Student: How does a binder grip a helical surface where greasy and aromatic side chains sit among glutamates? The site is on the NadR/Ttd14 AAA domain-containing protein from Acetonema longum, and the binder is a nanobody.

Target: MNTMRIAIAGAHGIGKSFLANQLVEQCGYPLLTGVAGKVANVMGVKTIKDMEDESIETKMAYQSLVYWEMKELELEHQSFVADRSLYDVIAYMVWYGIPAHVGMFYHELAESQPYDLIIHCPIPDGFAPPEVRNGYKGNSRHELFNGILEVLLRRSQRDKQILWLPKERDQWLSISMNAIKDMLN

Starting nanobody: QVKLEESGGGSVQAGGSLRLSCAASGHIDRILLVGWFRQVPGKEREGVARILSEPRMIWYADSVRDRFTISQDNAKNTVYLQMNSLKLEDTAIYYCTLIRLLRGGESTLEQVWGQGTQVTVSS

The predicted pose of the binder on its target:
Amino acid sequence: MNTMRIAIAGAHGIGKSFLANQLVEQCGYPLLTGVAGKVANVMGVKTIKDMEDESIETKMAYQSLVYWEMKELELEHQSFVADRSLYDVIAYMVWYGIPAHVGMFYHELAESQPYDLIIHCPIPDGFAPPEVRNGYKGNSRHELFNGILEVLLRRSQRDKQILWLPKERDQWLSISMNAIKDMLN
Amino acid sequence: QVKLEESGGGSVQAGGSLRLSCAASGHIDRILLVGWFRQVPGKEREGVARILSEPRMIWYADSVRDRFTISQDNAKNTVYLQMNSLKLEDTAIYYCTLIRLLRGGESTLEQVWGQGTQVTVSS
């Protein structure tokens, strides 16, 4: 049985989707992607950026729907590469200021559906976000989100299933493929 | 194969009350969210109130907070919107909606809408 349930975790816009596509090309597993946009469309919000300006209750409903959609897609596949993990969703709940008991509820649910491998992408060397948003400059927005995500990942019951990629983005594919090959053998 | 049917709309004077009902029929399982939207002709639909199933949370738009109450009766598969202290700006077509998980197929998330019920508030 050579099934592989792989999730890529990390801040948005740092190259996760590119790595996910490269892994799918090498491994042939289904790509699980686009959940955030699909949920935004169902809720009638025109863009994910519009979601950031919504009330905390709307953000909570959005993240909860994203979580359940991702969980259902993951349950329907024996093998996959997901371009975000359930822990990324929980990290967004914390980042949006959603009450802690909501995040804890979803964290317990995520622990019941283990990944074989979580590939964590750090903020890479030379990363330059394209613009200032909500008063933040440089990498501080991405650094804050990644800090939340790393805490959540280190608190998971399956810490040894996490591949921590280096900041050298050009090494991400080779390191990830080596880890996958080692697990299949 | 889930259908939603709204009732309880009509005309009322400002300051009055109405209670909308939304009965769900068909295969009613795995519901994540139920709620009410409203639409003034020529404008986009706006959310009014919703109930998230897990964890359970109720949301109200600021414009209706403390005047409207959403509730549900699981035995009757019915969600309600109690509308008190109605204002002229509450005039709209009110739609109920639900979002549920599906198994199989191309999509695992389905949103179902009712046909709407008119609420008209006059001075």

Tutor: It has to cover the nonpolar groups without leaving the acids short of water or polar partners. The binding effects and structures we discuss are all computed, not measured. Numbering is sequential along each chain, with no antibody scheme.

At the start, the binder's CDR1 lies against the target's Leu65, Trp68 and Glu72. CDR2 reaches from the target's Glu57 to Phe105 and Tyr106, while CDR3 spans Val42 to Glu76. Each mutant is compared with the running best, initially this nanobody.

Student: What does G105H do in CDR3?

Tutor: Predicted binding is essentially unchanged, so the glycine stays. It has no lasting contact with the target, and histidine only grazes the target's Glu76. Elsewhere, contacts come and go with no net benefit.

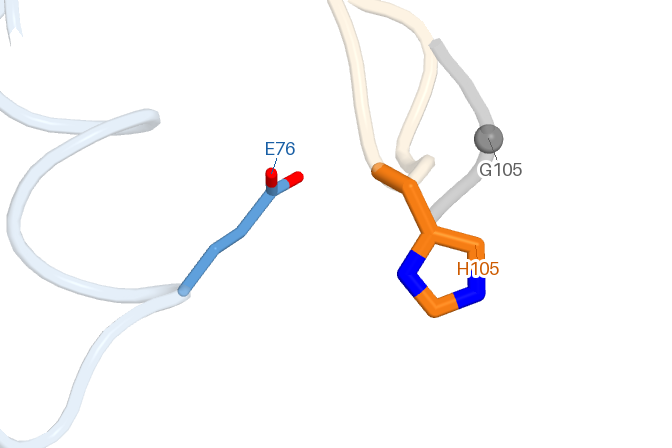
G105H beside Glu76, with the old side chain gray, the new one orange and target residues blue, as in all the close-ups. Each close-up shows one of several predicted models, with close polar atoms joined by dashes; a bond that most other predictions lack is treated as absent in the text.

Student: And L32P, in CDR1?

Tutor: Computed binding goes down. Leucine rests against the target's Leu65 and Trp68, whereas the proline mutant cannot be placed reliably. Proline offers less reach and restricts the backbone, and either could spoil that nonpolar fit.

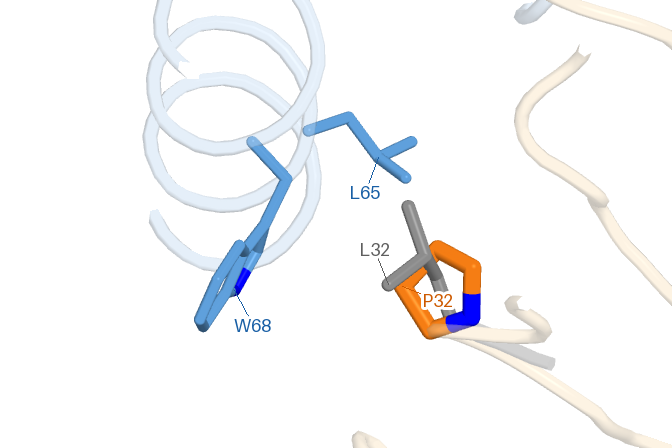
L32P with the target's Leu65 and Trp68.

Student: What about L109K in CDR3?

Tutor: Predicted binding is sharply reduced. Leucine touches the target's Val42, and with lysine the model finds no convincing arrangement. A charge probably sits badly against that greasy surface.

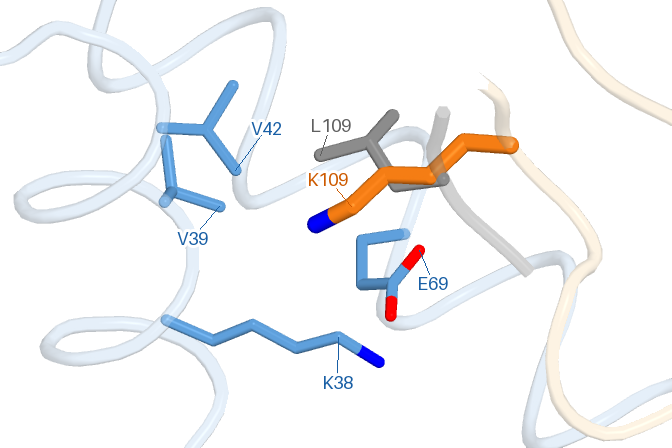
L109K laid onto the earlier design's pose, with the target's Lys38, Val39, Val42 and Glu69.

Student: How does L33R fare in CDR1?

Tutor: It lowers computed binding. Leucine only brushes the target's Ala61 and Leu65, yet arginine leaves the placement uncertain. These nonpolar neighbours may have no room for a long, charged side chain.

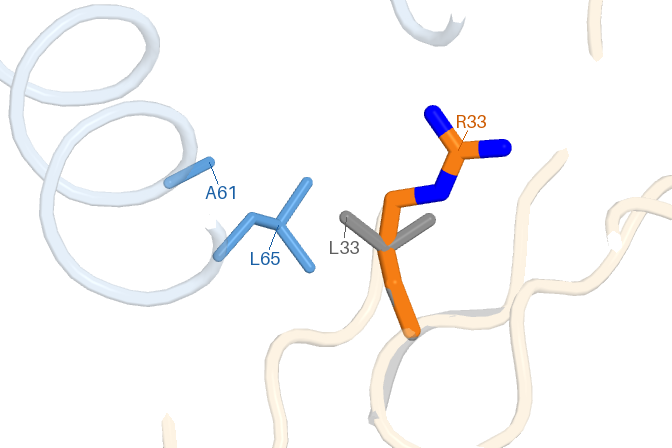
L33R laid onto the earlier design's pose, with the target's Ala61 and Leu65.

Student: What happens with Q111A in CDR3?

Tutor: Predicted binding is improved, making this the running best. Alanine keeps glutamine's contact with the target's Val42. Meanwhile, the binder's Leu109 reaches the target's Val39, Thr108 hydrogen-bonds to the target's Lys38, and Glu54 meets the target's Trp68. A small nonpolar residue may let the loop settle more snugly.

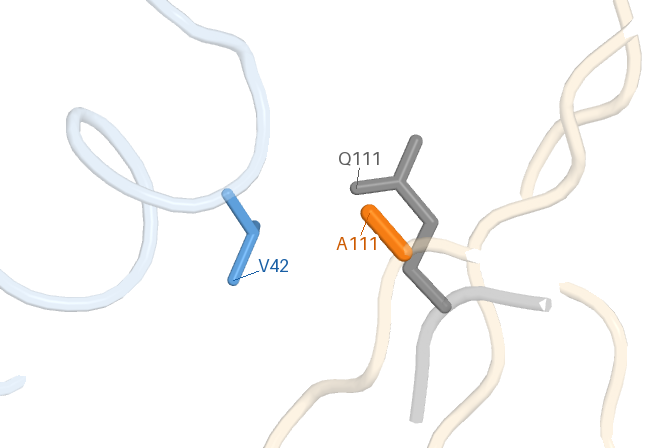
Q111A with the target's Val42.

Student: And E54A, in CDR2?

Tutor: Computed binding goes down. Glutamate lies against the target's Trp68 and Phe105, with backbone hydrogen bonds to Trp68 and Tyr106. Alanine retains only the bond to Tyr106. The glutamate's carbon stem seems useful for covering those rings.

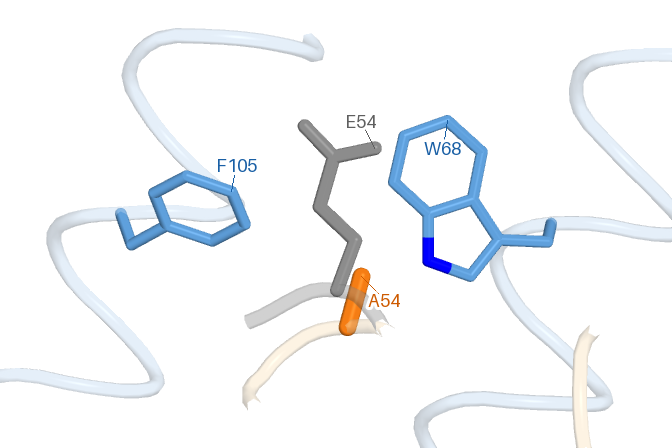
E54A with the target's Trp68 and Phe105.

Student: What comes of W59H in CDR2?

Tutor: There is a large drop in predicted binding. Tryptophan both leans on the target's Glu57 and hydrogen-bonds to it, while histidine yields no trustworthy complex. The smaller ring presumably cannot supply the same surface and reach.

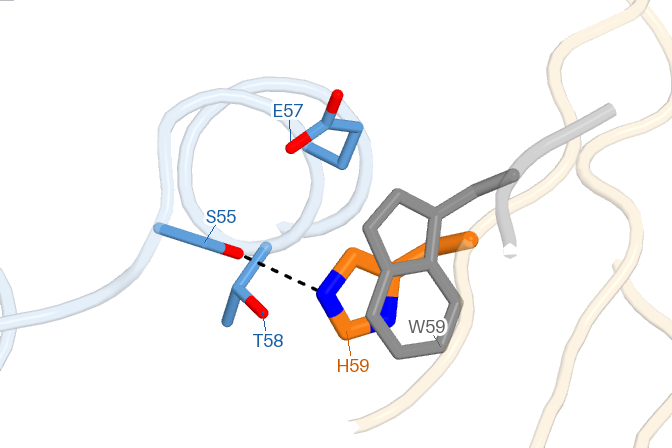
W59H with the target's Ser55, Glu57 and Thr58.

Student: How about G105A in CDR3?

Tutor: Computed binding stays about level, and the swap is not kept. Where glycine makes no stable contact, alanine just skims the target's Glu76. Like histidine, it seems tolerated without adding anything.

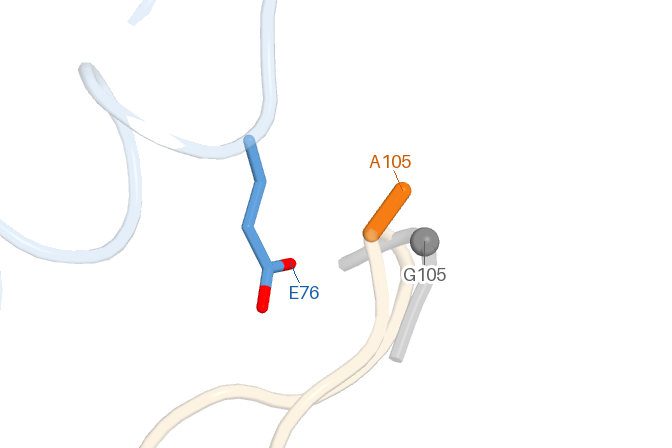
G105A with the target's Glu76.

Student: What does A111E do in CDR3?

Tutor: Predicted binding is greatly reduced. Alanine sits against the target's Val42, but the glutamate mutant has no dependable placement. Since the similarly sized glutamine could sit here, charge is the likelier problem.

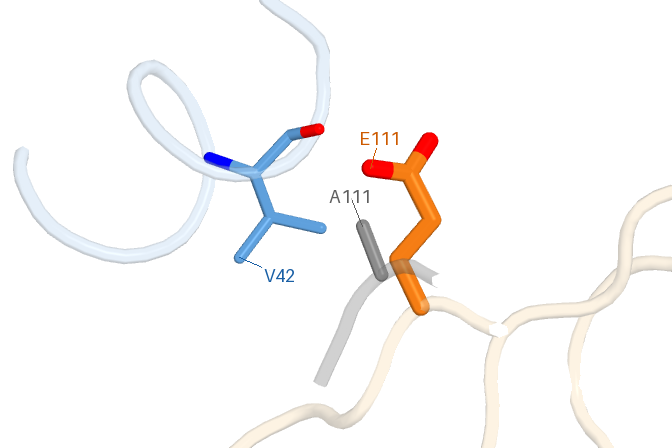
A111E with the target's Val42.

Student: And L109I, in the same loop?

Tutor: Computed binding goes up, and this becomes the running best. Leucine by now touches the target's Val39, Val42 and Glu69. Isoleucine keeps those, reaches the target's Lys38 and adds a backbone hydrogen bond to Glu69. It is similarly greasy but branches nearer the backbone, which may position the main chain for that bond.

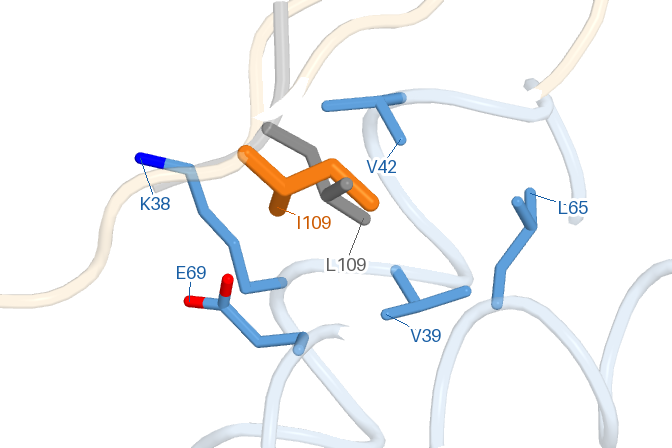
L109I with the target's Lys38, Val39, Val42, Leu65 and Glu69.

Student: What about M57I in CDR2 together with I99Y in CDR3?

Tutor: The pair improves predicted binding, and both swaps carry forward. Methionine touches the target's Glu57 and Met60, while isoleucine touches Met60 and Val102, a more nonpolar setting. Tyrosine meets the same target residues as the isoleucine it replaces, Val42, Met43 and Leu65, perhaps covering them more fully. This mutant cannot tell us which swap deserves the credit.

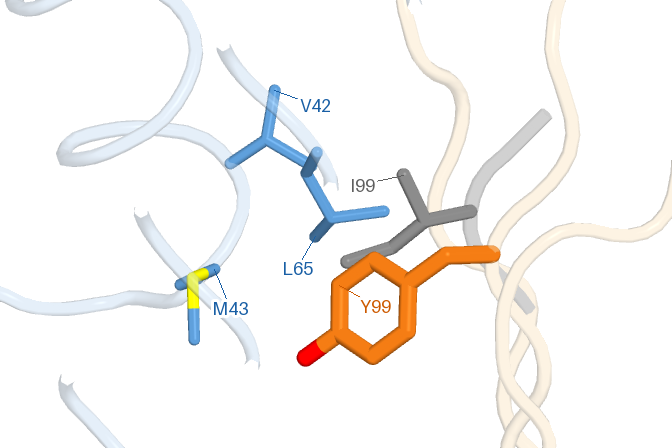
I99Y with the target's Val42, Met43 and Leu65.

Student: How does E106S fare in CDR3?

Tutor: Predicted binding is about the same, so the running best stands. Glutamate and serine both make only glancing contact with the target's Leu73 and Glu76. Removing an acid near another acid sounds helpful, but it does not suffice here.

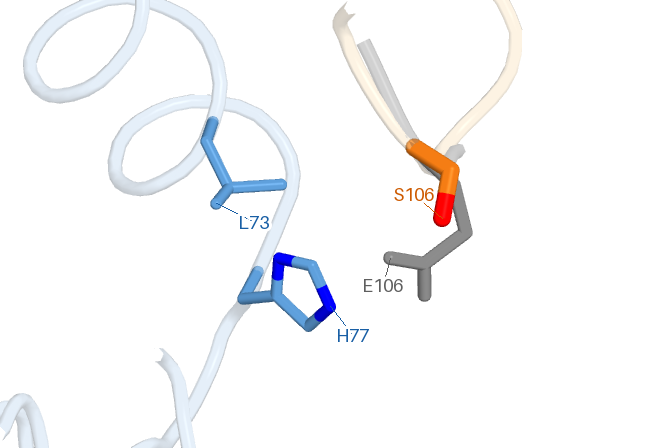
E106S with the target's Leu73 and His77.

Student: And L33F in CDR1 with R103K in CDR3?

Tutor: Computed binding falls steeply. Beforehand, Leu33 rests on the target's Leu65 and Arg103 grazes the target's Glu76. Afterward, the complex cannot be modelled with confidence. Crowding by the phenyl ring would fit the L33R result, but the lysine could also be responsible.

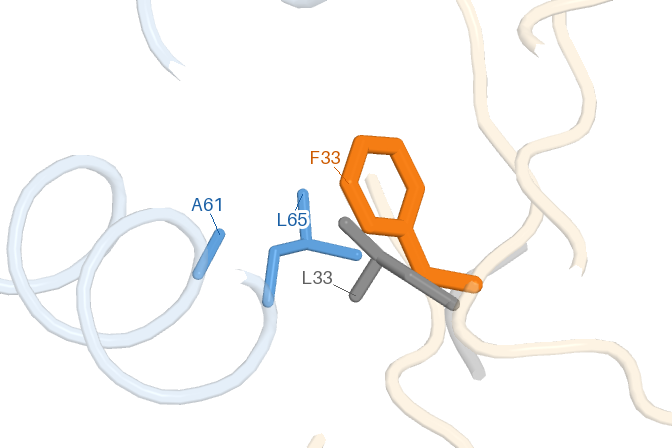
L33F with the target's Ala61 and Leu65.

Student: What happens with Y99I and I109L together in CDR3?

Tutor: Predicted binding is strongly reduced. Both restore starting residues, while the binder's Ile57 stays. Position 99 keeps the target's Val42 and Leu65 but loses Met43. Position 109 trades its contact and backbone bond with the target's Glu69 for Val39 and Val42. That agrees with the earlier gain from L109I, though tyrosine's own share remains unresolved.

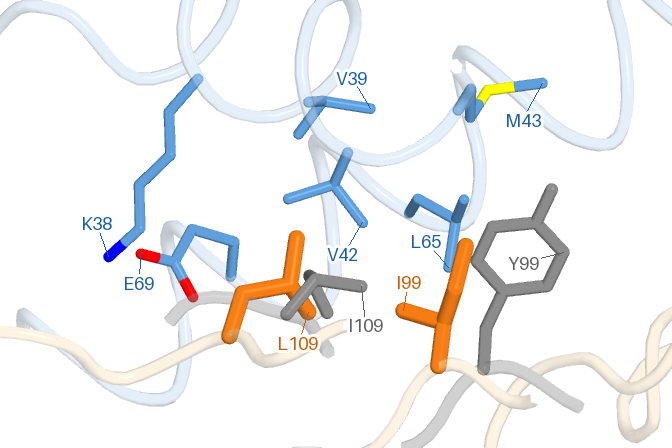
I109L and Y99I with the target's Lys38, Val39, Val42, Met43, Leu65 and Glu69.

Student: What does E106G do in CDR3?

Tutor: Computed binding goes up, giving a new running best. Glutamate hardly reaches the target's Leu73 and Glu76, but glycine forms a backbone hydrogen bond to Glu76. The gain comes even though the binder's Arg30 loses its salt bridge to the target's Glu72. Since serine gave no benefit, glycine's backbone freedom probably matters more than losing the charge.

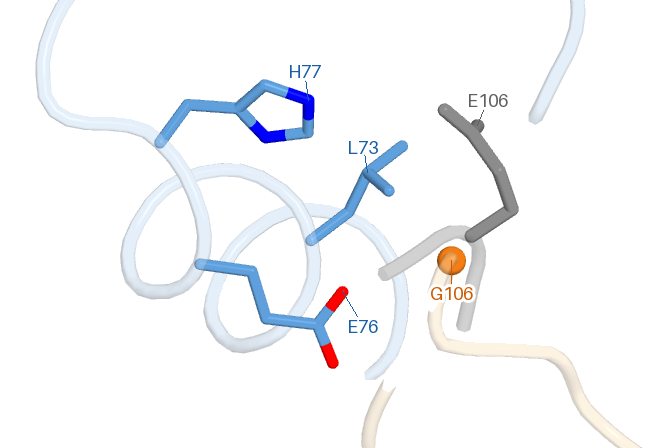
E106G with the target's Leu73, Glu76 and His77.

Student: How about G104R, nearby in the loop?

Tutor: Predicted binding is reduced. Glycine's backbone hydrogen-bonds to the target's Glu76, whereas arginine finds no lasting partner. The binder's Gly106 also loses its bond to Glu76, and the return of the Arg30 salt bridge does not compensate. The loop's shape appears to count for more than an extra positive charge.

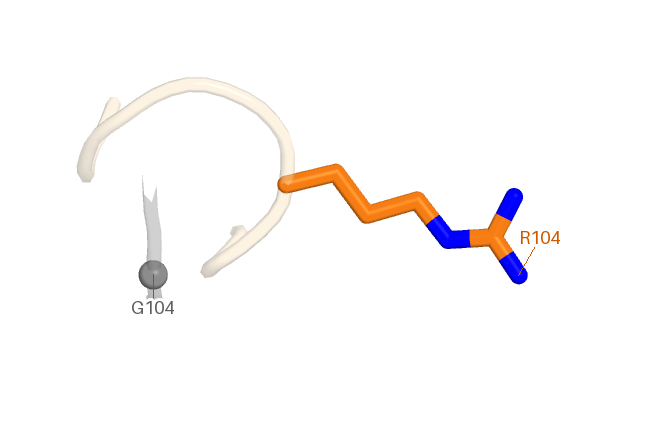
G104R with the old binder laid onto the new pose and no target residue close enough to draw.

Student: And R50I in CDR2 with G106D in CDR3?

Tutor: Computed binding goes far down, and the nanobody sits differently on the target. Arginine's salt bridge to the target's Glu57 gives way to an isoleucine contact with Leu65. Glycine's bond to the target's Glu76 disappears, and aspartate merely brushes the target's Leu109 and Ser112. Both swaps remove polar anchors, so either could drive the shift.

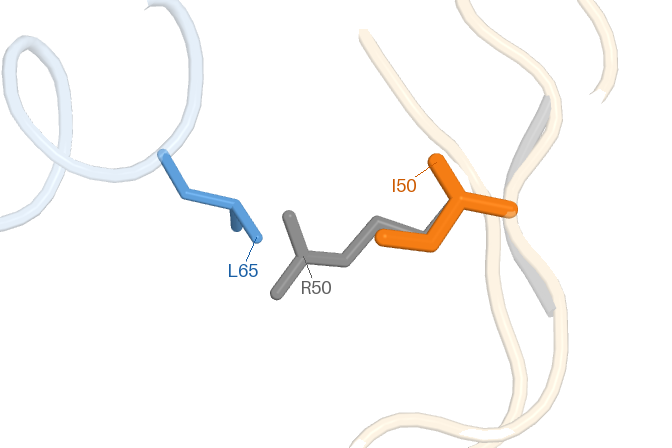
R50I with the target's Leu65, the old binder laid onto the new pose.

Student: What comes of R100Q in CDR3?

Tutor: Predicted binding is improved, and the swap is kept. Neither arginine nor glutamine holds a lasting target contact, although the binder's neighbouring Leu101 gains one with the target's Glu69. The effect may act through loop shape, but the contacts do not really explain it.

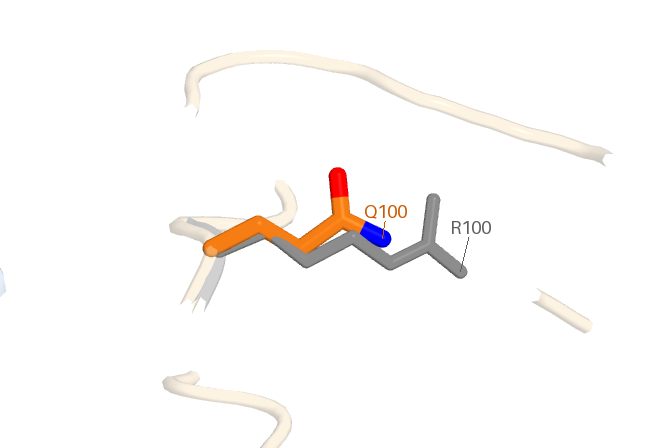
R100Q, with no target residue close enough to draw.

Student: Which design comes out best overall?

Tutor: That one, carrying M57I, I99Y, R100Q, E106G, L109I and Q111A. Its predicted binding is greatly improved over the start, and its interface is modelled with confidence.

Final nanobody: QVKLEESGGGSVQAGGSLRLSCAASGHIDRILLVGWFRQVPGKEREGVARILSEPRIIWYADSVRDRFTISQDNAKNTVYLQMNSLKLEDTAIYYCTLYQLLRGGGSTIEAVWGQGTQVTVSS

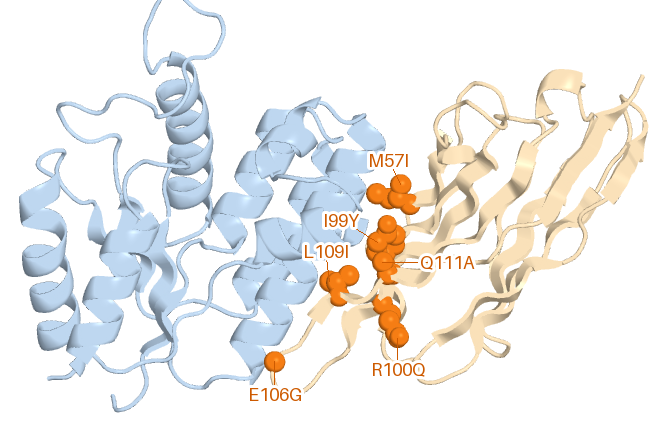
The whole final complex, with the target pale blue, the binder pale orange and side chains that differ from the start as orange spheres.

Student: So what does this target want from a binder?

Tutor: The predictions favor nonpolar cover over the target's Val42, Met43, Leu65 and Trp68. The binder supplies it with leucines at 32 and 33, Tyr99, Leu101 and Ile109, whose backbone also bonds to the target's Glu69. Small, uncharged alanine is preferred at binder position 111.

In CDR2, they favor a side chain long enough at 54 to lie along the target's aromatic rings, and tryptophan at 59 against the target's Glu57, with Arg50 retained beside it. Ile57 covers the target's Met60, though its benefit is seen only together with Tyr99.

At the acidic edge, they favor glycines at binder positions 104 and 106, which offer backbone hydrogen bonds to the target's Glu76. Position 105 tolerates the swaps tried, and glutamine is preferred to arginine at 100.

They argue against proline at 32, shortening 54 or 59, and placing charge against the greasy surface, as with Arg33, Lys109 or Glu111. Even beside the target's acids, the predictions favor a well-placed backbone over an added arginine.